Biochemist: This site mixes exposed hydrophobic side chains with many arginines, so a binder has to cover greasy surface while accommodating charge. The target is a Streptomyces YqcI/YcgG family protein.

Target sequence: MNPSAHRCGHRTGEAVSSSSTTHRGLFRSGSRPEGLESHLAQFAETAGSRDFPCVFAPLALRKDELLFGVGNVAQDGWNAAVTLMDLAAEAIWEEPDQVVVLWLDGIGSDSLDSDHEAFRQILLALLEAGGEWPADAPTDPADPKWNFWYKGIDFFINVSTRHHRLRRSRNLGHPFTLVVQSRASFDRLPVHAAAARRQIRRRISTYDAVGLSAHLGTHGDAPELPQYFLGDTNGCPYAAVTEQDVTSRVETARGHA

The starting minibinder, 63 residues: MKTNKEILKEAMKEFREKNGDFLEDVLDFFKVEEDDDPDEDTMSDIISVLELLLQGRYLFKYL

This is the structural model for those sequences.
């Protein structure tokens, strides 16, 4: 499983011209393609603000250390998300601590429930495309040690939407947004990670107009999948994929590779 | 053998040299000013966050 070696077909287009055309590849904000001023401004006004619960986000943006990507689901279907996650996996393979911010335009959702359905479809498309799942990794999303594996990266996926109105920490402007990191990067500094977790969650309690979600646990103590897409209120968790979804796609990839 | 106070002073110095006035934003997260004398647990947490930031570790996961 080598993400850098398996870039089949997804990169048939040309570099973006100067006039609001299709964007290719990941970029830093300082080298942003033309036409993304509003996306970046909305990200800066939320995740880049001093009040944002994640103390790391404004510094990462200020130092231009985030990678960004944009795709259009209305034009390319769910393959837009597959292409972006391939690029994110490649970037994280080269730099395990890289954070990647992915904007998905053209989803056409008009409610949080339809946003969740879009996220479910994205995960199903990724499972189909990325197939390989380590033999020793849990396949049951209810397992507290489960995380989403894609192209050899142990992703944690944070979903933010415009329909999060009370849970402001999950609203990074109008673009449907995935913020992705490797989960293993948190394991190398467990004492430091615990301090960061406490600080961020304390600040969420004052930033959001809803109480802290019971699903915001710690890897190994509670399932992580519900944390990817939190509801706007503290009701029942959203379930994006099942153990059967994972195992059927993993077996298909192994059986046909 | 360094105390937390000494470690924090060194971490803040390195952080300001590399990141300027963002040090004040980090300390504000903890409701601490640079010349304060916070308790040991607060000093330890500030040290941890400064060290993560100095290593370029941006932990969005905990949202």
């Amino acid at each position: 499983m080598n993400p850098s070696a398996h870039r089949c077909g997804h990169r048939t287009g040309e570099a973006v011209s100067s006039s609001s055309t299709t964007h290719r590849g990941l970029f830093r904000s300082g080298s942003r393609p033309e036409g993304l001023e509003s996306h970046l401004a909305q990200f800066a006004e939320t995740a880049g603000s001093r009040d944002f619960p994640c103390v790391f986000a404004p510094l990462a943006l200020r130092k231009d250390e985030l990678l960004f990507g944009v795709g259009n689901v209305a034009q390319d279907g769910w393959n837009a998300a597959v292409t972006l996650m391939d690029l994110a996996a490649e970037a994280i393979w080269e730099e395990p601590d890289q954070v990647v911010v992915l904007w998905l335009d053209g989803i056409g959702s008009d409610s949080l429930d339809s946003d969740h359905e879009a996220f479910r479809q994205i995960l199903l498309a990724l499972l189909e495309a990325g197939g390989e799942w380590p033999a020793d990794a849990p396949t049951d999303p209810a397992d507290p040690k489960w995380n989403f594996w894609y192209k050899g990266i142990d992703f944690f996926i944070n979903v933010s939407t415009r329909h999060h109105r009370l849970r402001r920490s999950r609203n990074l402007g109008h673009p449907f947004t995935l913020v992705v990191q490797s989960r293993a990067s948190f394991d190398r500094l467990p004492v430091h990670a615990a301090a960061a977790r406490r600080q961020i969650r304390r600040r969420i309690s004052t930033y959001d107009a809803v109480g802290l979600s019971a699903h915001l646990g710690t890897h190994g103590d509670a399932p992580e999948l519900p944390q990817y897409f939190l509801g706007d209120t503290n009701g029942c968790p959203y379930a994006a994929v099942t153990e059967q979804d994972v195992t059927s796609r993993v077996e298909t990839a192994r059986g046909h590779a | 053998m360094k105390t937390n106070k000494e470690i924090l002073k060194e971490a803040m110095k390195e952080f300001r040299e590399k990141n300027g006035d963002f040090l004040e934003d980090v300390l504000d997260f903890f409701k601490v000013e640079e010349d304060d004398d916070p308790d040991e647990d607060t000093m330890s947490d500030i040290i941890s966050v400064l060290e993560l930031l100095l290593q370029g570790r941006y932990l969005f996961k905990y949202l």

Structural biologist: All structures and binding outcomes here come from computation, with no measurement behind them. Each variant is compared with its parent, the best design so far, and substitutions are always in the binder.

Biochemist: What happens with D25->E and F60->L? D25 pairs with target R50, and F60, in the binder's tail, sits among target C54, A57, L66, V99 and V179.

Structural biologist: The prediction is about level, so the parent stays. E25 switches to target R62, while L60 keeps most of the pocket contacts, apparently an adequate hydrophobic substitute.

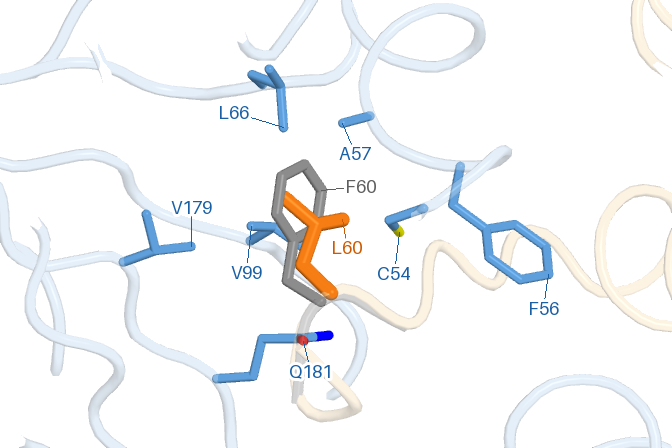
F60->L near target C54, A57 and V179, with the old side chain gray, the new orange and target residues blue. Dashes in these pictures mark polar contacts in a single prediction; only those that persist from model to model count as bonds in the text.

Biochemist: And Q55->E with L59->F? Q55 grazes target L189; binder L59 rests against target F56 and F186.

Structural biologist: The modelled interface holds steady, and neither is kept. F59 also reaches target A193, without evident benefit.

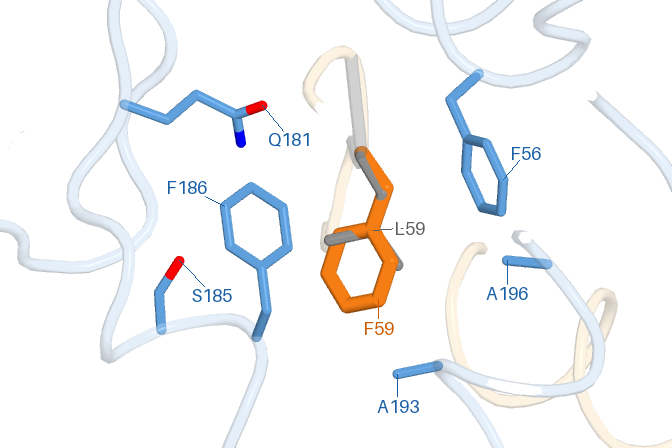
L59->F beside target F56, F186 and A193.

Biochemist: D21->N and D28->G replace the salt-bridge partners of target R62 and R50, respectively. What follows?

Structural biologist: Predicted binding is similar, and the parent remains. Both bridges disappear, perhaps offset by one between binder D45 and target R202.

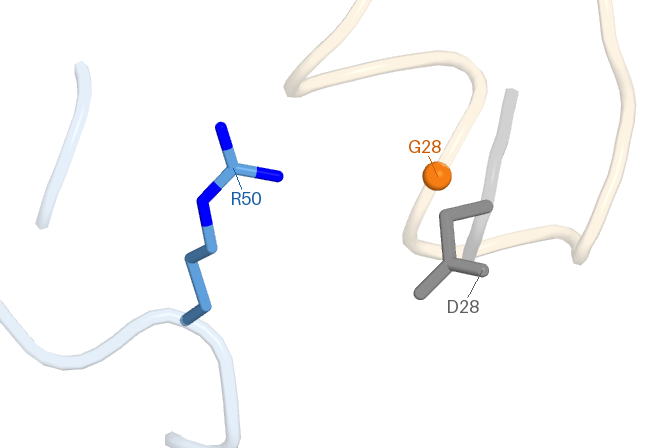
D28->G beside target R50.

Biochemist: What about D25->N, at the target R50 bridge, with F60->W, in the pocket around target A57 and V179?

Structural biologist: This variant is predicted to bind better and becomes the parent. N25 touches R50 without a salt bridge. W60 retains the backbone hydrogen bond to target Q181 and newly reaches target F43, A47, F52 and N158. The larger ring plausibly fills the pocket more fully, though neither substitution is isolated.

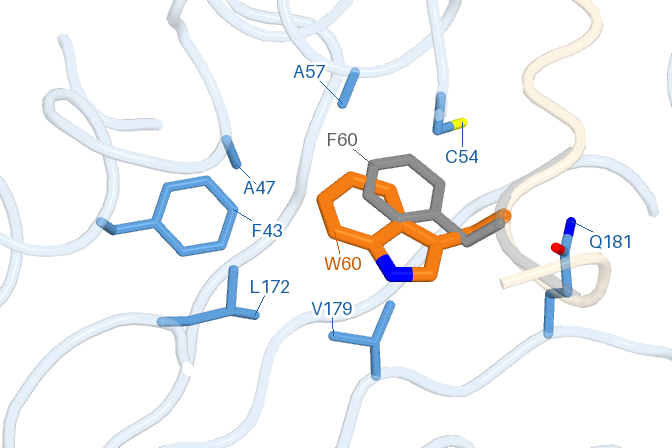
F60->W among target F43, A47, A57 and V179.

Biochemist: How about F22->E and Q55->L? F22 covers target V55, P58, L59 and R62, while Q55 skims target L189.

Structural biologist: The modelled interface deteriorates. E22 pairs with R62 but leaves V55 and P58, and L55 stays peripheral. A salt bridge seems poor compensation for the ring's nonpolar coverage.

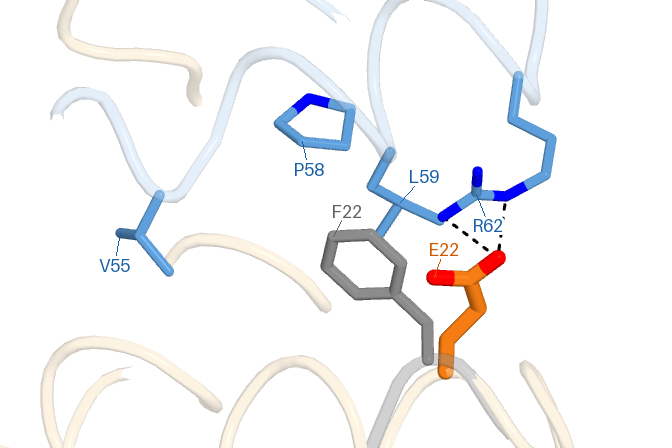
F22->E against target V55, P58, L59 and R62.

Biochemist: Take N25->I, R57->K and W60->F. N25 touches target R50, R57 bonds to target D97 and the S185 backbone, and W60 occupies the pocket.

Structural biologist: They come out behind in the prediction. I25 moves to target L59 and R62, K57 loses the S185 bond, and F60 no longer reaches target F43, A47 or F52. That fits a preference for tryptophan without proving it.

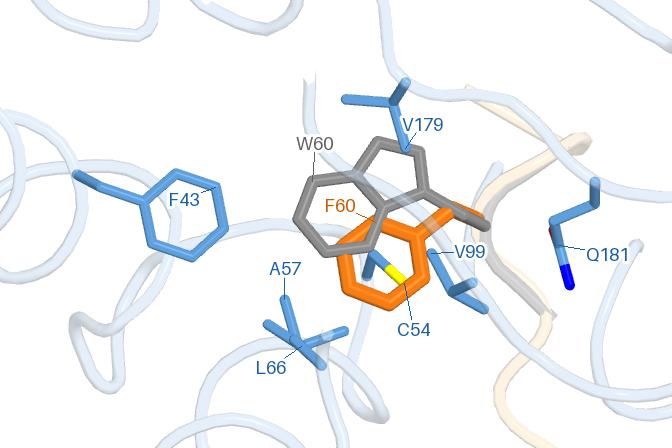
W60->F among target F43, A57, L66 and V179.

Biochemist: And F15->W with Y58->R? F15 meets target L59; Y58 contacts target F56 and A60 and hydrogen-bonds to target E65.

Structural biologist: Predicted binding is far worse. W15 has no lasting contact. R58 pairs with E65 but sits near target K63, so charge repulsion and lost packing may both contribute.

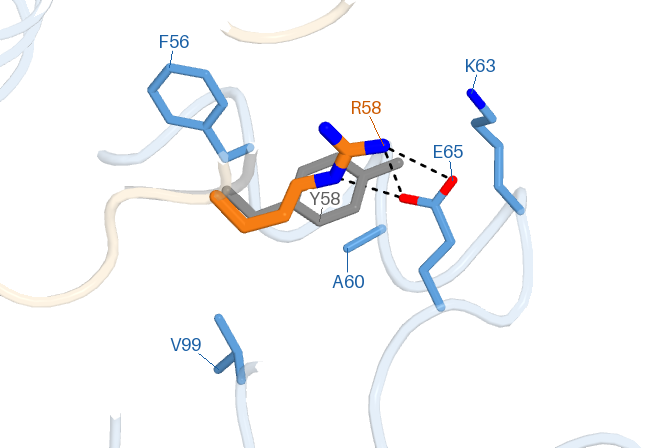
Y58->R near target F56, K63 and E65.

Biochemist: What of R57->I and L59->G? R57 engages target D97 and S185; binder L59 lies against target F56, F186 and A193.

Structural biologist: The pair is predicted to bind worse. I57 trades its polar bonds for contact with target F186, and G59 only brushes the surface. Glycine probably leaves a gap and loosens the tail.

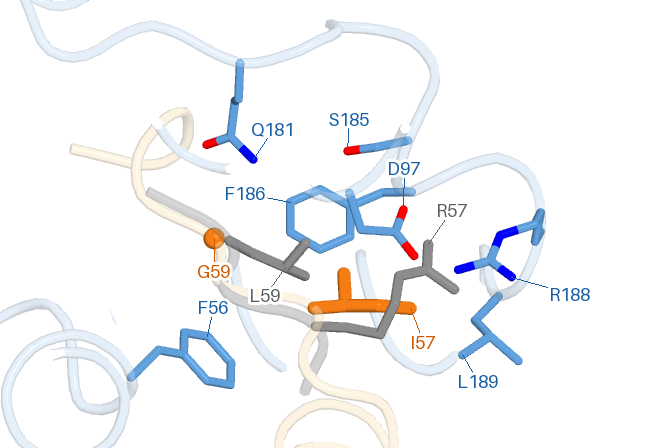
R57->I and L59->G near target F56, D97 and F186.

Biochemist: Consider F29->H and L53->W. F29 contacts target V55, Q199, I200 and R203; L53 contacts target F56 and L59.

Structural biologist: This comes out far behind in the prediction. The binder cannot be placed reliably, so contacts offer no explanation. A more polar ring at 29 or crowding at 53 is only a guess.

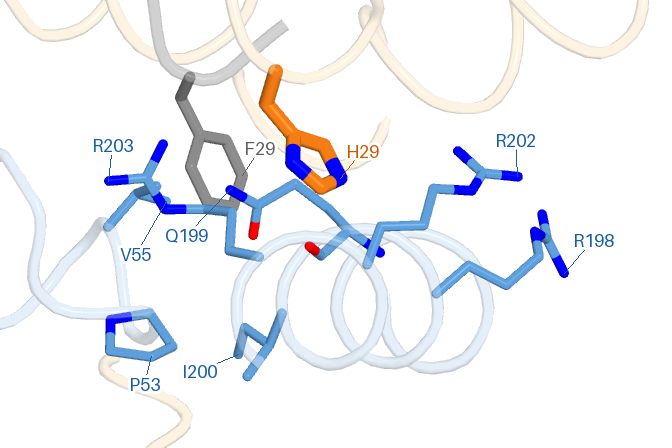
F29->H with target V55, Q199, I200 and R203.

Biochemist: How do F22->L and E24->D fare? F22 covers the patch around target P58, and E24 has a backbone hydrogen bond with target R50.

Structural biologist: Here the modelled interface deteriorates. L22 touches target K63 but loses V55 and P58, and D24 makes no stable contact. Like glutamate, leucine may cover this patch less well than phenylalanine.

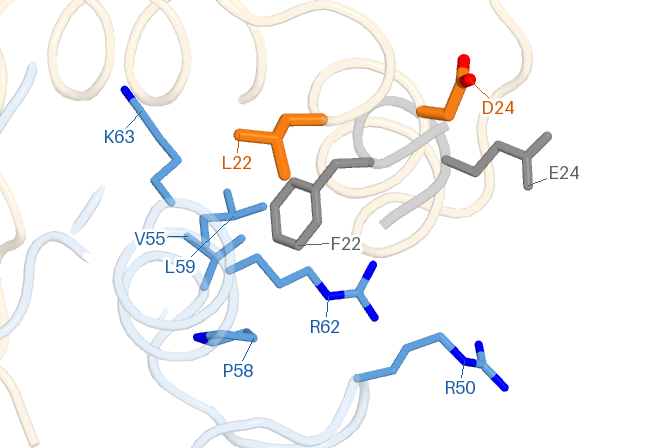
F22->L and E24->D near target R50, V55 and P58.

Biochemist: What about K31->D, Q55->R and R57->I? K31 lies near target R203, Q55 grazes target L189, and R57 bonds to target D97 and S185, close to R188.

Structural biologist: The modelled interface improves, and all three carry forward. R55 settles against L189, I57 touches D97, and D31 just brushes R203. Removing positive charges near target arginines plausibly relieves repulsion, though credit cannot be divided. Since R57->I is tolerated here, glycine looks the likelier culprit in its earlier pairing.

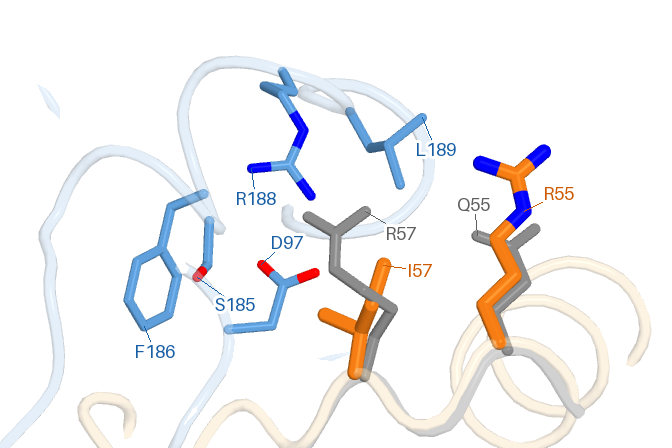
R57->I and Q55->R near target D97, R188 and L189.

Biochemist: And L52->Q with L59->Y? L52 touches target F56 and H192; binder L59 meets target F56, F186 and A193.

Structural biologist: That variant is predicted to bind far worse. Those contacts persist, Q52 hydrogen-bonds to the H192 backbone, and Y59 adds target A196, so the reason is not obvious. Burying polar groups in hydrophobic surroundings may be costly.

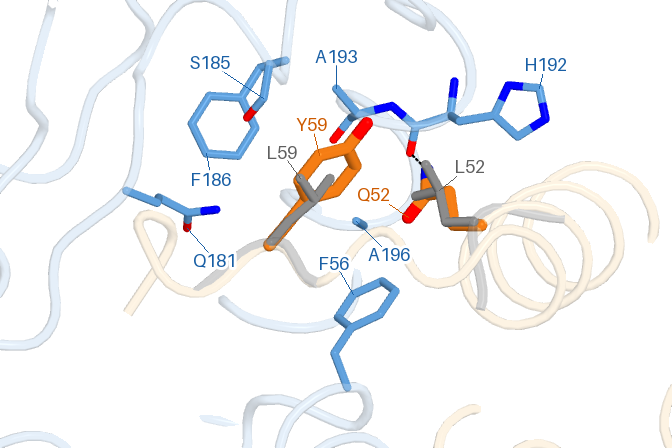
L59->Y and L52->Q among target F56, F186 and H192.

Biochemist: What comes of D21->V and N25->D? D21 pairs with target R62, and N25 leans on target R50.

Structural biologist: The modelled interface deteriorates sharply. D25 takes over the R62 bridge, while binder F15 and N19 lose target L59. The helices may shift, but the size of the effect is unexplained, since an earlier variant tolerates losing D21.

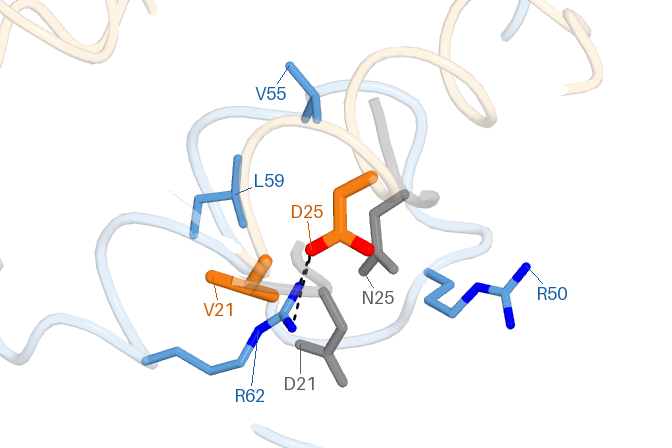
N25->D and D21->V near target R50, L59 and R62.

Biochemist: How about L53->V and K61->G? L53 meets target F56 and L59; K61 contacts target F156, R183 and F186 and pairs with E224.

Structural biologist: The prediction hardly moves, and the parent stays. V53 keeps its partners, and G61 keeps the backbone bond to target Q181. The lysine side chain appears dispensable.

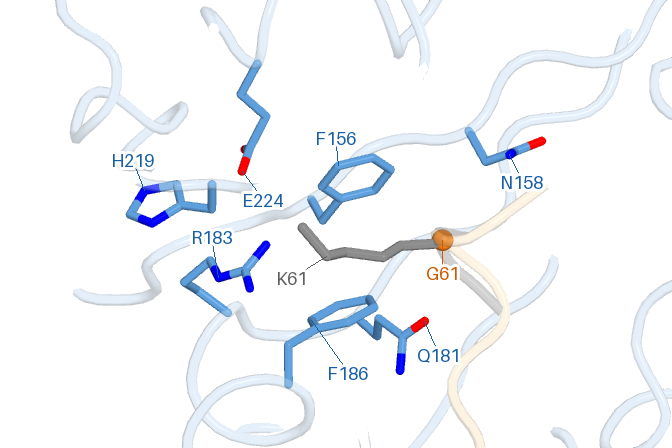
K61->G near target F156, Q181, R183 and E224.

Biochemist: And F30->E with D45->Y? F30 touches target Q199; D45 touches target A195 and bridges to R198.

Structural biologist: They fall far behind in the prediction. E30 loses contact, and Y45 moves to Q199, giving up the salt bridge. Either loss could matter.

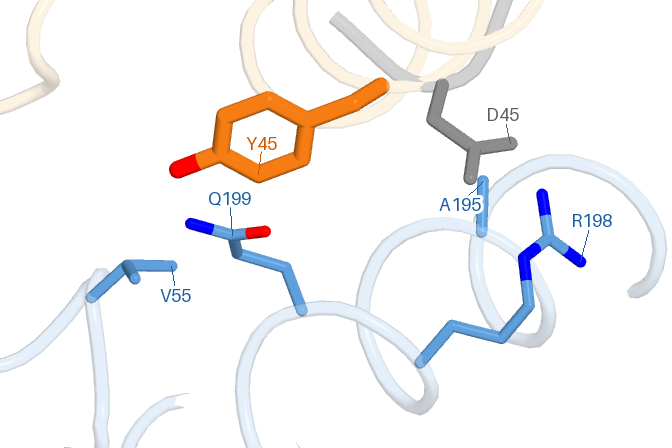
D45->Y near target A195, R198 and Q199.

Biochemist: What about E24->D and K61->A? E24 now only skims target R50, while K61 pairs with target E224 and lies beside R183.

Structural biologist: This comes out ahead in the prediction and becomes the parent. D24 makes a backbone hydrogen bond with R50, and A61 nestles against target F156, Q181 and F186. Alanine may avoid repulsion from R183 while preserving packing that glycine lacks, although D24 could contribute too.

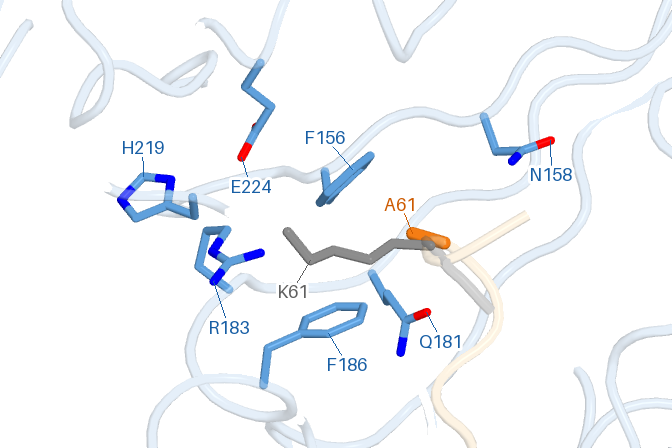
K61->A near target F156, Q181, R183 and F186.

Biochemist: Consider N19->H, S44->A and I47->V. N19 touches target L59; the others have no persistent target partner.

Structural biologist: Predicted binding is essentially unchanged, so none is kept. H19 adds contact with target K63, while A44 and V47 remain uninvolved.

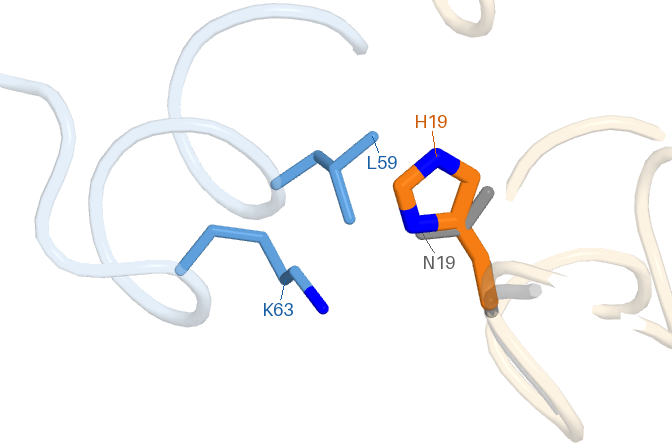
N19->H beside target L59 and K63.

Biochemist: And just N19->H, next to target L59, with I47->V, which lacks a target partner?

Structural biologist: Again the prediction is level, and the parent stands. H19 reaches target K63 as before, apparently adding little.

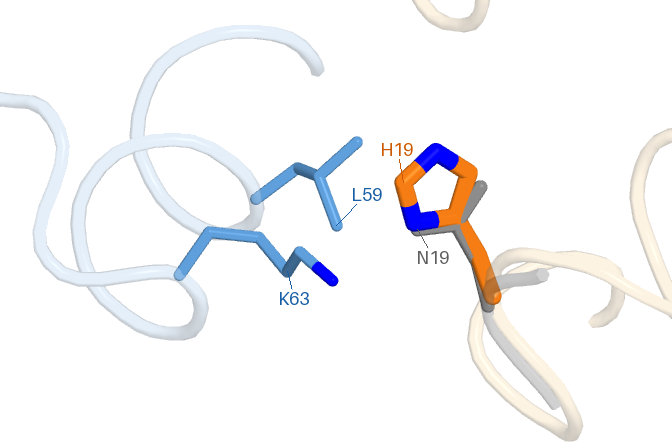
N19->H with target L59 and K63.

Biochemist: Which design is best overall?

Structural biologist: The one carrying E24->D, D25->N, K31->D, Q55->R, R57->I, F60->W and K61->A. It is predicted to bind far better than the start, with a confidently modelled interface.

Its sequence: MKTNKEILKEAMKEFREKNGDFLDNVLDFFDVEEDDDPDEDTMSDIISVLELLLRGIYLWAYL

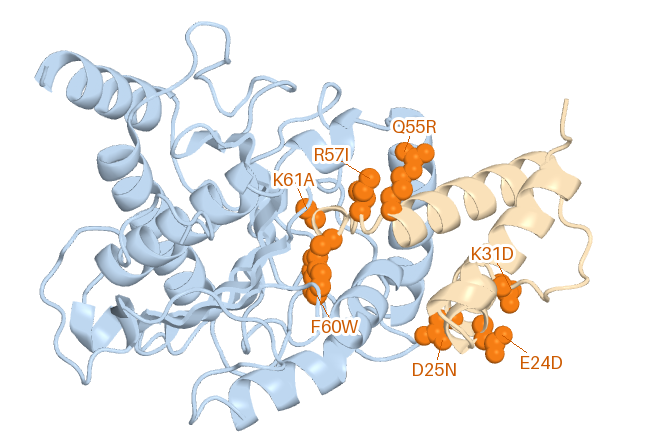
The final complex, with the target pale blue, the binder pale orange and side chains differing from the start as orange spheres.

Biochemist: So what does this target want from a binder?

Structural biologist: The predictions favor a hydrophobic tail held by backbone hydrogen bonds to target Q181. On the binder, that means tyrosine at 58, leucine or phenylalanine at 59, pocket-filling tryptophan at 60 and a small alanine at 61. Binder Y62 and L63 also make broad contact but are never varied.

Along the binder's helices, they favor keeping F22, F29 and F30 aromatic, positions 52 and 53 aliphatic, and D45 opposite target R198. They disfavor polar groups on the hydrophobic patches, glycine at binder position 59, and positive charges beside target K63, R183, R188 or R203. Because the substitutions come in groups, each preference remains an inference.